# Tuning a nanobody against an EthD domain protein

A phenylalanine on one of the target's helices is the most distinctive residue of this site, with acidic residues, arginines and a short stretch of strand nearby. The target is an EthD domain-containing protein from Actinomycetes, and the binder is a 121-residue nanobody. All structures and outcomes here come from computer prediction, with no experimental measurement.

Target sequence: MSYKIVAFLAKREGLSMEDFVDYYENRHVPLVLGLPETPNSYVRNYIEPSGDDIEFDVISELRFDDEGAYKRWIAAMFAPNSGIPEDEDQFLDRRRTRSHVVRECPISSVQ

Starting nanobody: QVQLQESGGGLEQPGGSLRLSCATSGVVLYIYEMGWYRQAPGKQRELVATFDRYGNTKYADFVEGRFTISRDNAKNTVYLQMNGLRPEDTAVYYCHAYLYSLEAPNWGDYWGQGTQVTVSS

Predicted complex (target, then binder):
């Protein structure tokens, strides 16, 4: 089993959903993938409108080989001159952001 | 475990000065904001001063230029120089930080245990 992180992210106030998605996909993701350490998988699940109030706009899933790989990636994200925390201020509401280490329990495949 | 430890509180006369310091320990990857809050008996905790990673400082109106916040970036330490102390400054002063810790991989608010400042009347 891989080491999995689920992040609940909220867009910065004043940003449209369209502009938020464009920034995340076309500006932020390339910065993250340009780091010396990268996740094995990086999936952004943008939440579809439902009419209900929702505290976050996207659920991002990240996978790593193990906890060590994850910790090296986090250190790269926050390294001096990475630019990542500053880029996050451009499109995220940091105080409404939450991340969790999760234990994934899939339905078994038919063999 | 991230911990904040205040020091420098104590008893002072009106018009006197105190310097509070707050040191951060633990595996801290990024400090977004640090500062000082205070709470007098029977009152809500209130902002005194903050310093963010972009160099912005904010002071409560009651500070009236008497207090100065500063930071030693190399030591993850914040200071509050308190001049012109008044009896109404009597409170417990708490260090606060908004930071990212490797051990709790999330952004979080951290508080010190507090240091008592007493200004005699």
């Amino acid at each position: 089993m891989s080491y999995k992180i689920v992040a609940f992210l909220a867009k910065r106030e004043g940003l449209s959903m369209e502009d938020f998605v464009d920034y995340y996909e076309n500006r932020h993701v390339p910065l993250v993938l340009g780091l010396p350490e990268t996740p094995n998988s990086y999936v952004r699940n943008y939440i579809e409108p439902s009419g209900d109030d929702i505290e976050f706009d996207v659920i991002s899933e990240l996978r790593f080989d193990d906890e060590g790989a994850y910790k090296r990636w986090i250190a790269a994200m926050f390294a001096p001159n990475s630019g990542i925390p500053e880029d996050e201020d451009q499109f995220l509401d940091r105080r409404r952001t939450r991340s969790h280490v999760v234990r994934e329990c899939p339905i078994s495949s038919v063999q | 475990q991230v911990q904040l430890q205040e020091s420098g509180g104590g008893l002072e006369q009106p018009g006197g000065s105190l310097r509070l310091s707050c040191a951060t320990s633990g595996v801290v990857l990024y400090i977004y904001e640090m500062g000082w809050y205070r709470q007098a008996p029977g009152k809500q905790r209130e902002l005194v001063a903050t310093f963010d990673r972009y160099g912005n400082t904010k002071y409560a109106d009651f500070v009236e230029g008497r207090f100065t916040i500063s930071r030693d970036n190399a030591k993850n330490t914040v200071y509050l120089q308190m001049n012109g102390l008044r009896p109404e400054d009597t409170a417990v002063y708490y260090c606060h930080a908004y930071l990212y810790s490797l051990e709790a991989p999330n952004w979080g608010d951290y508080w010190g245990q507090g240091t008592q400042v007493t200004v005699s009347s």

Numbering is sequential along each chain rather than an antibody scheme. Mutations are always in the nanobody, and each variant is made from and compared with the reference, the best design so far.

## 1. Y98I/P105G

Y98I/P105G is a much poorer predicted binder. In the starting design, CDR3's Y98 lies against target R94 and R95 and hydrogen-bonds to the R94 backbone, while P105 touches target Y70. The variant cannot be placed reliably. Losing the tyrosine or loosening the loop with glycine could each be responsible.

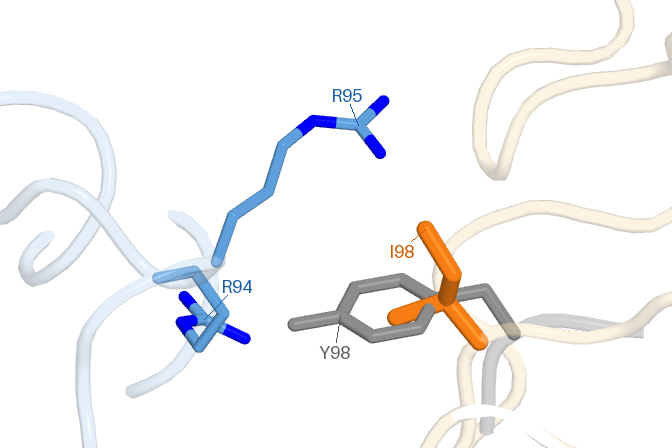
Y98I near target R94 and R95, with the old side chain gray, the new one orange and target residues blue. The close-ups each come from a single predicted structure, whose polar contacts are dashed; the text goes by what most predictions agree on, which may be fewer bonds.

## 2. Y100W/N106L

Predicted affinity falls sharply with Y100W/N106L. In CDR3, Y100 covers target I74 and F78, and N106 hydrogen-bonds to the backbone of target S99, which a leucine side chain cannot do. The modelled placement is again too uncertain to describe new contacts.

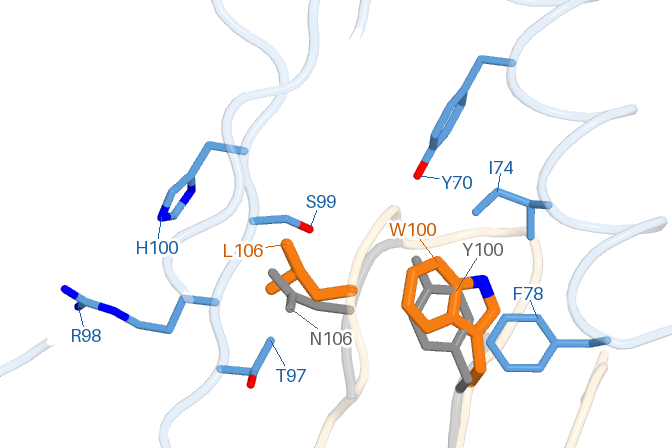
Y100W and N106L near target I74, F78, R98 and S99.

## 3. L102I/P105N

L102I/P105N leaves predicted affinity about the same. I102 only grazes target K71, which leucine rested against, and N105 trades contact with target Y70 for a hydrogen bond to target Y3. Both CDR3 positions seem tolerant.

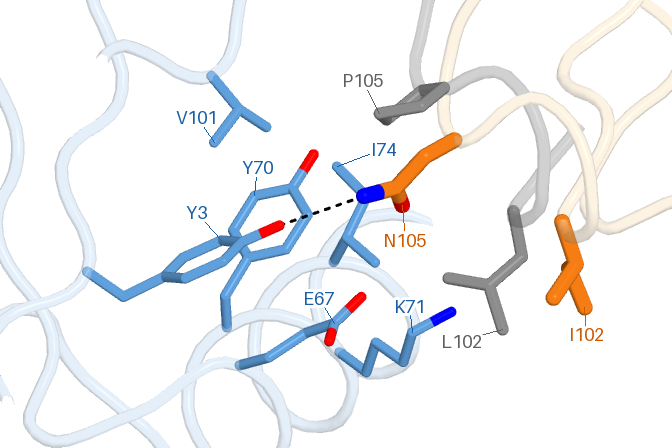
L102I and P105N near target Y3, Y70 and K71.

## 4. L29A/Y30F/R53Y/W107Y

L29A/Y30F/R53Y/W107Y is a better predicted binder and becomes the reference. In CDR1, A29 and F30 keep their contacts with target F78. CDR2's position 53 gives up a salt bridge to target E86 and settles against target P85. In CDR3, Y107 still touches target F78 and R94, and its hydroxyl adds a hydrogen bond to target E88. No single mutation can be credited.

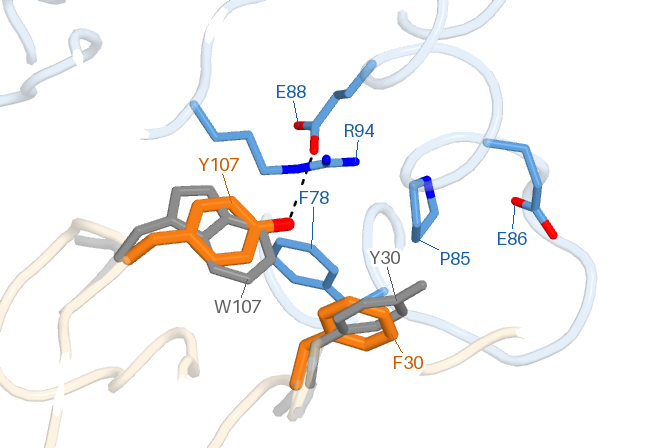
W107Y and Y30F near target F78, P85, E88 and R94.

## 5. F30R/Y107W

F30R/Y107W is predicted to destabilize the complex greatly. R30 hydrogen-bonds to the target's F78 backbone but leaves P85, and W107 loses target R94 and E88. A charged side chain probably suits the nonpolar F78/P85 surface poorly, though both mutations may contribute.

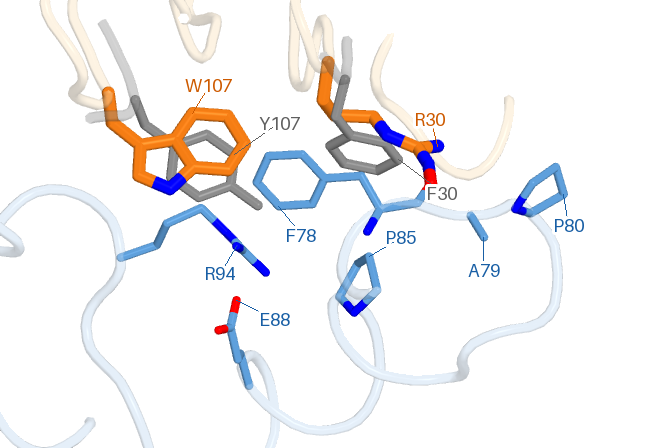
F30R and Y107W near target F78, P85, E88 and R94.

## 6. P105N/N106R

P105N/N106R is expected to be a far weaker binder. N105 forms hydrogen bonds to target Y70 and S99, but R106 loses asparagine's bond to the S99 backbone and scarcely meets the strand. Since P105N was tolerated in variant 3, N106R is the likelier cause.

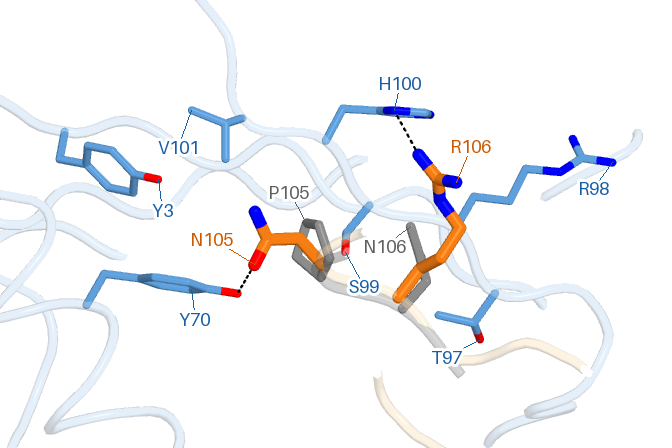
P105N and N106R near target Y70, R98, S99 and H100.

## 7. A29S/Y53E

Predicted affinity falls with A29S/Y53E. S29 still touches target F78, but E53 gives up target P85 and puts a negative charge near target D89, which also loses its hydrogen bond to nanobody Y32. Repulsion is a plausible explanation.

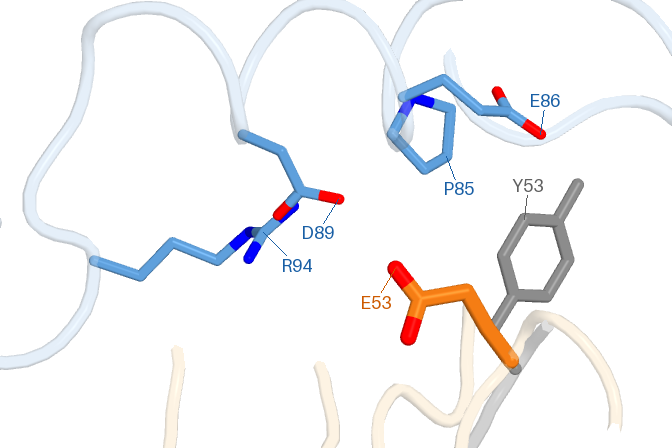
Y53E near target P85, E86 and D89.

## 8. Y32W/Y98L

Y32W/Y98L is expected to reduce affinity substantially. In CDR1, W32 touches target D89 and R94 but lacks tyrosine's hydrogen bond to D89. L98 only brushes target R95, and nanobody N106 loses its bond to target S99. The smaller residue at 98 may leave CDR3 less well supported.

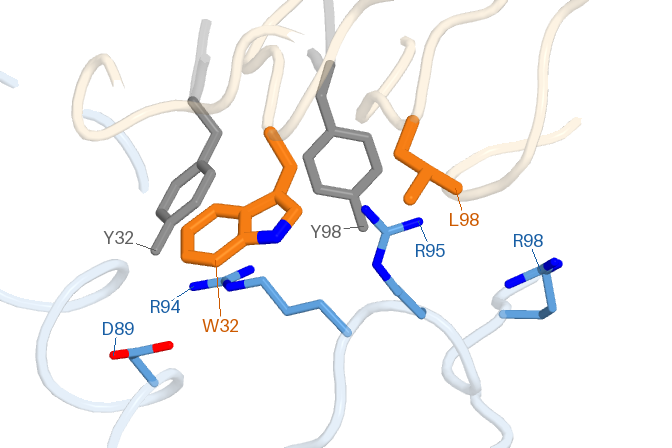
Y32W and Y98L near target D89, R94 and R95.

## 9. Y100W/A104S

Y100W/A104S is expected to enhance affinity, and both mutations are carried forward. W100 loses a hydrogen bond to target Y70 but offers a larger ring to the hydrophobic target pair I74 and F78. S104 just reaches Y70, and nanobody Y32 and Y53 gain bonds to target R94 and E86, respectively. In hindsight, N106L looks like the problem in variant 2.

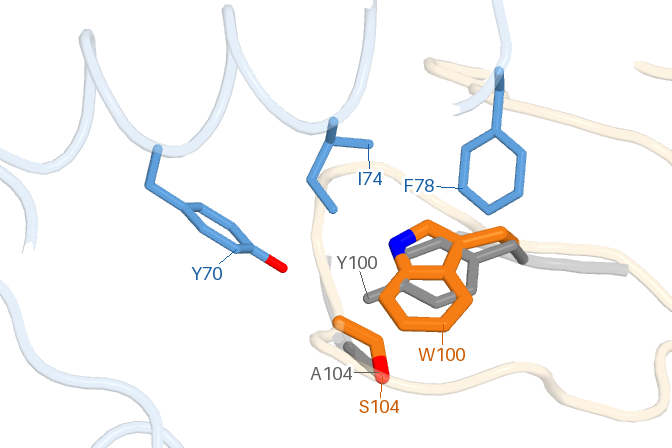
Y100W and A104S near target Y70, I74 and F78.

## 10. Y53L/P105K

Y53L/P105K is an equally good predicted binder, more or less, so the reference stays. L53 keeps contact with target P85 and E86 without tyrosine's hydrogen bond, suggesting that bulk matters more here. K105 reaches target Y70 and V101, where proline touched S99 and H100.

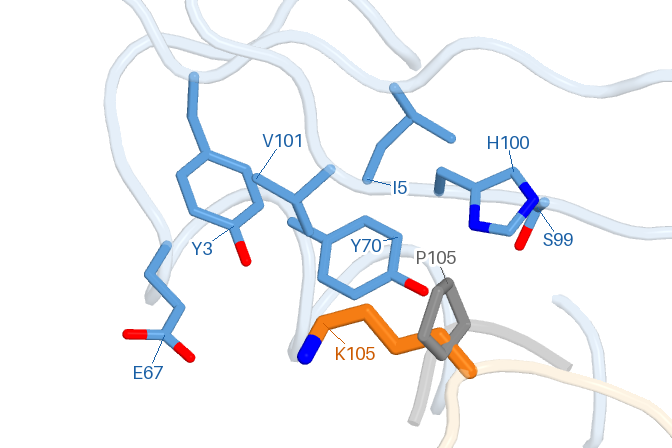
P105K near target Y70, S99, H100 and V101.

## 11. Y53S/Y107E

Predicted affinity drops steeply with Y53S/Y107E. S53 makes no lasting contact, and E107 leaves target F78 and R94 for T97. Removing both rings probably uncovers too much of the site.

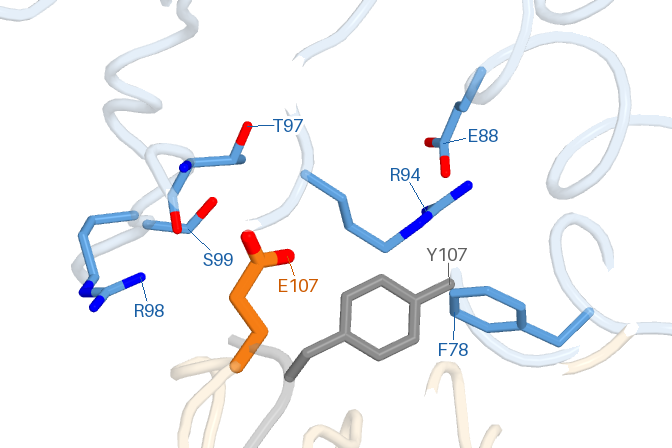
Y107E near target F78, R94 and T97.

## 12. W100F/P105M

W100F/P105M makes little difference to predicted affinity and is not kept. F100 still covers target I74 and F78, while M105 finds target I5, Y70 and V101. Phenylalanine appears adequate at 100, at least alongside methionine.

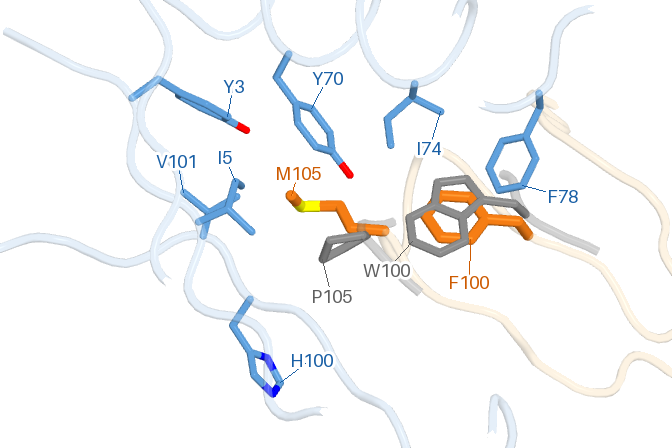
W100F and P105M near target I5, Y70, I74, F78 and V101.

## 13. S104G/P105A

S104G/P105A is a poorer predicted binder. G104 skims target Y70 as serine did, and A105 stays beside target S99 and H100. These contacts explain little, though a more flexible CDR3 might pay more to adopt its bound shape.

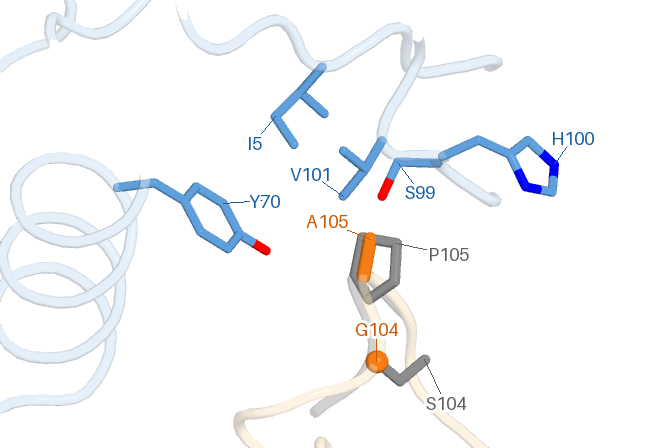
S104G and P105A near target Y70, S99 and H100.

## 14. F30V/Y32W/S104T/D109Y

F30V/Y32W/S104T/D109Y is predicted to destabilize the complex. V30 no longer reaches target P85, and W32 loses the hydrogen bonds to target D89 and R94. In CDR3, Y109 replaces a salt bridge to target R95 with a hydrogen bond, while T104 changes little. The cost could be shared among several mutations.

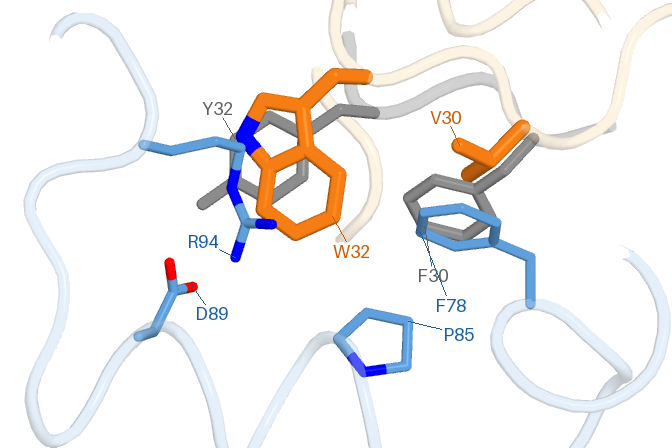
F30V and Y32W near target F78, P85, D89 and R94.

## 15. Y98I/P105Y

Y98I/P105Y is expected to be a much weaker binder. I98 keeps target R95 but loses R94, while Y105 rests against target Y70 and V101. Position 105 has accepted other large residues, so suspicion falls on losing Y98, as in variants 1 and 8.

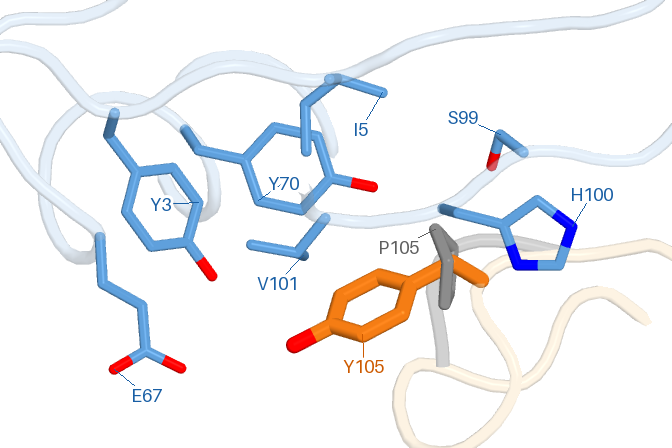
P105Y near target Y70, S99 and V101.

## 16. W100I/P105H/N106H/Y107V

Predicted affinity falls a long way with W100I/P105H/N106H/Y107V. I100 loses target I74, H106 loses the bond to target S99, and V107 leaves target F78 and R94. H105 gains a hydrogen bond to target Y70, but the whole nanobody shifts, making individual effects hard to read.

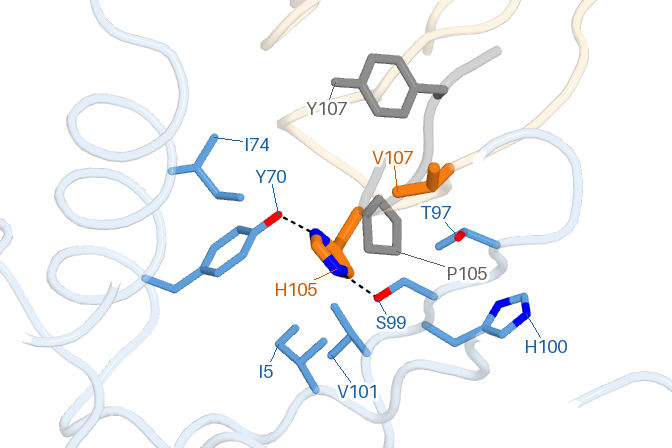
P105H and Y107V near target I5, Y70, S99 and V101.

## 17. Y54K/W100G

Y54K/W100G is a far poorer predicted binder. In CDR2, K54 forms a salt bridge to target D89 in place of tyrosine's hydrogen bond. G100 loses target I74 and hardly reaches F78, probably leaving that hydrophobic patch exposed.

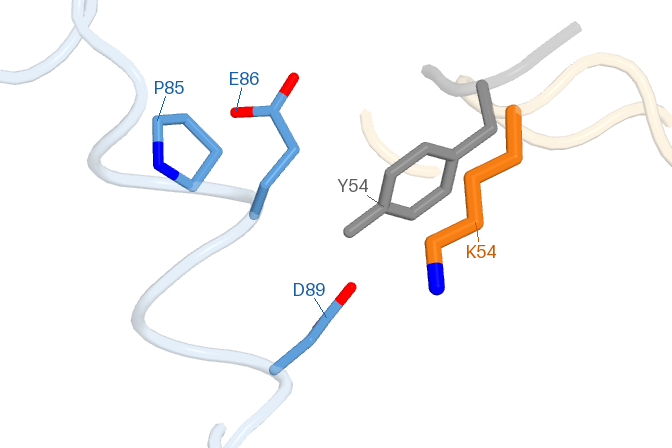
Y54K near target P85, E86 and D89.

## 18. Y54K/G108H

Predicted affinity rises with Y54K/G108H, which becomes the reference. K54 again pairs with target D89, and nanobody Y53 gains hydrogen bonds to D89 and the target's P85 backbone. CDR3's H108, like the glycine before it, makes no persistent contact, although an indirect effect is possible. The result points to W100G as the liability in variant 17.

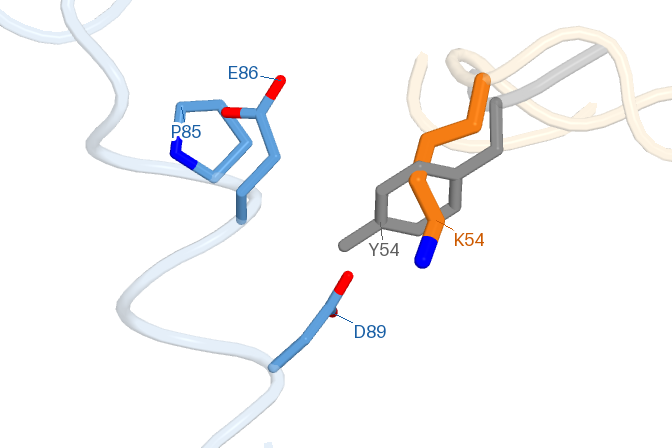
Y54K near target P85, E86 and D89.

## 19. Y32Q/Y53R

Y32Q/Y53R is expected to reduce affinity. Q32 touches target R94 but loses tyrosine's hydrogen bonds to R94 and D89. R53 gains a salt bridge to target D89, yet also sits near the positive R94, which may offset the benefit.

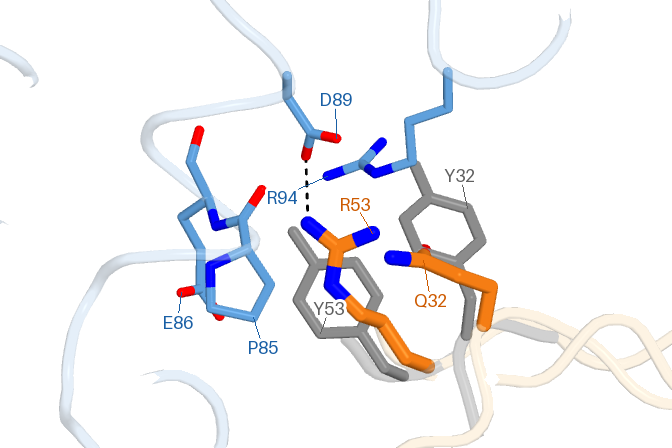
Y32Q and Y53R near target P85, D89 and R94.

## The final design and what the target wants

The best design is variant 18, carrying L29A/Y30F/R53Y/Y54K/Y100W/A104S/W107Y/G108H. It is a far better predicted binder than the start, with a confidently modelled interface.

Final nanobody: QVQLQESGGGLEQPGGSLRLSCATSGVVAFIYEMGWYRQAPGKQRELVATFDYKGNTKYADFVEGRFTISRDNAKNTVYLQMNGLRPEDTAVYYCHAYLWSLESPNYHDYWGQGTQVTVSS

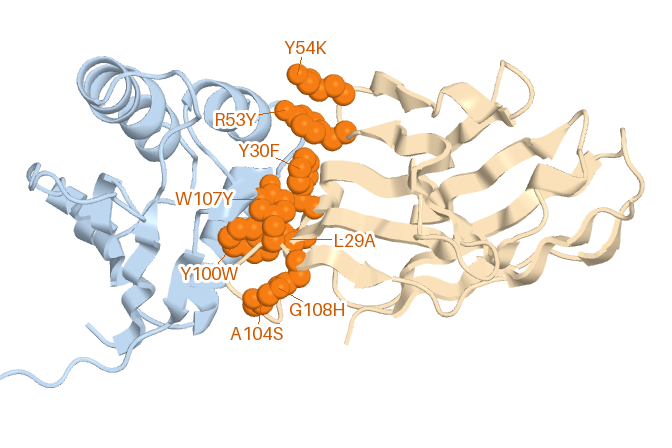
The final complex, with the target pale blue, the nanobody pale orange and the mutated side chains as orange spheres.

Because mutations always came in groups, preferences at single positions are inferences. The predictions favor aromatic rings around target F78: phenylalanine at nanobody position 30, tryptophan or phenylalanine at 100, and tyrosine at 107. Small or charged replacements there accompany lower predicted affinity.

Near target P85, E86 and D89, they favor a hydrogen-bonding Y32, a bulky uncharged residue at 53 and lysine at 54. Nanobody Y98 and D109 are best kept against target R95, and N106 against the target's S99 backbone. Every variant replacing Y98 or N106 is a much poorer predicted binder.

Position 105 accepts asparagine, lysine or methionine with no clear gain. The predictions argue against glycine at 104 or 105, a negative charge near target D89, and trading the central rings for smaller side chains.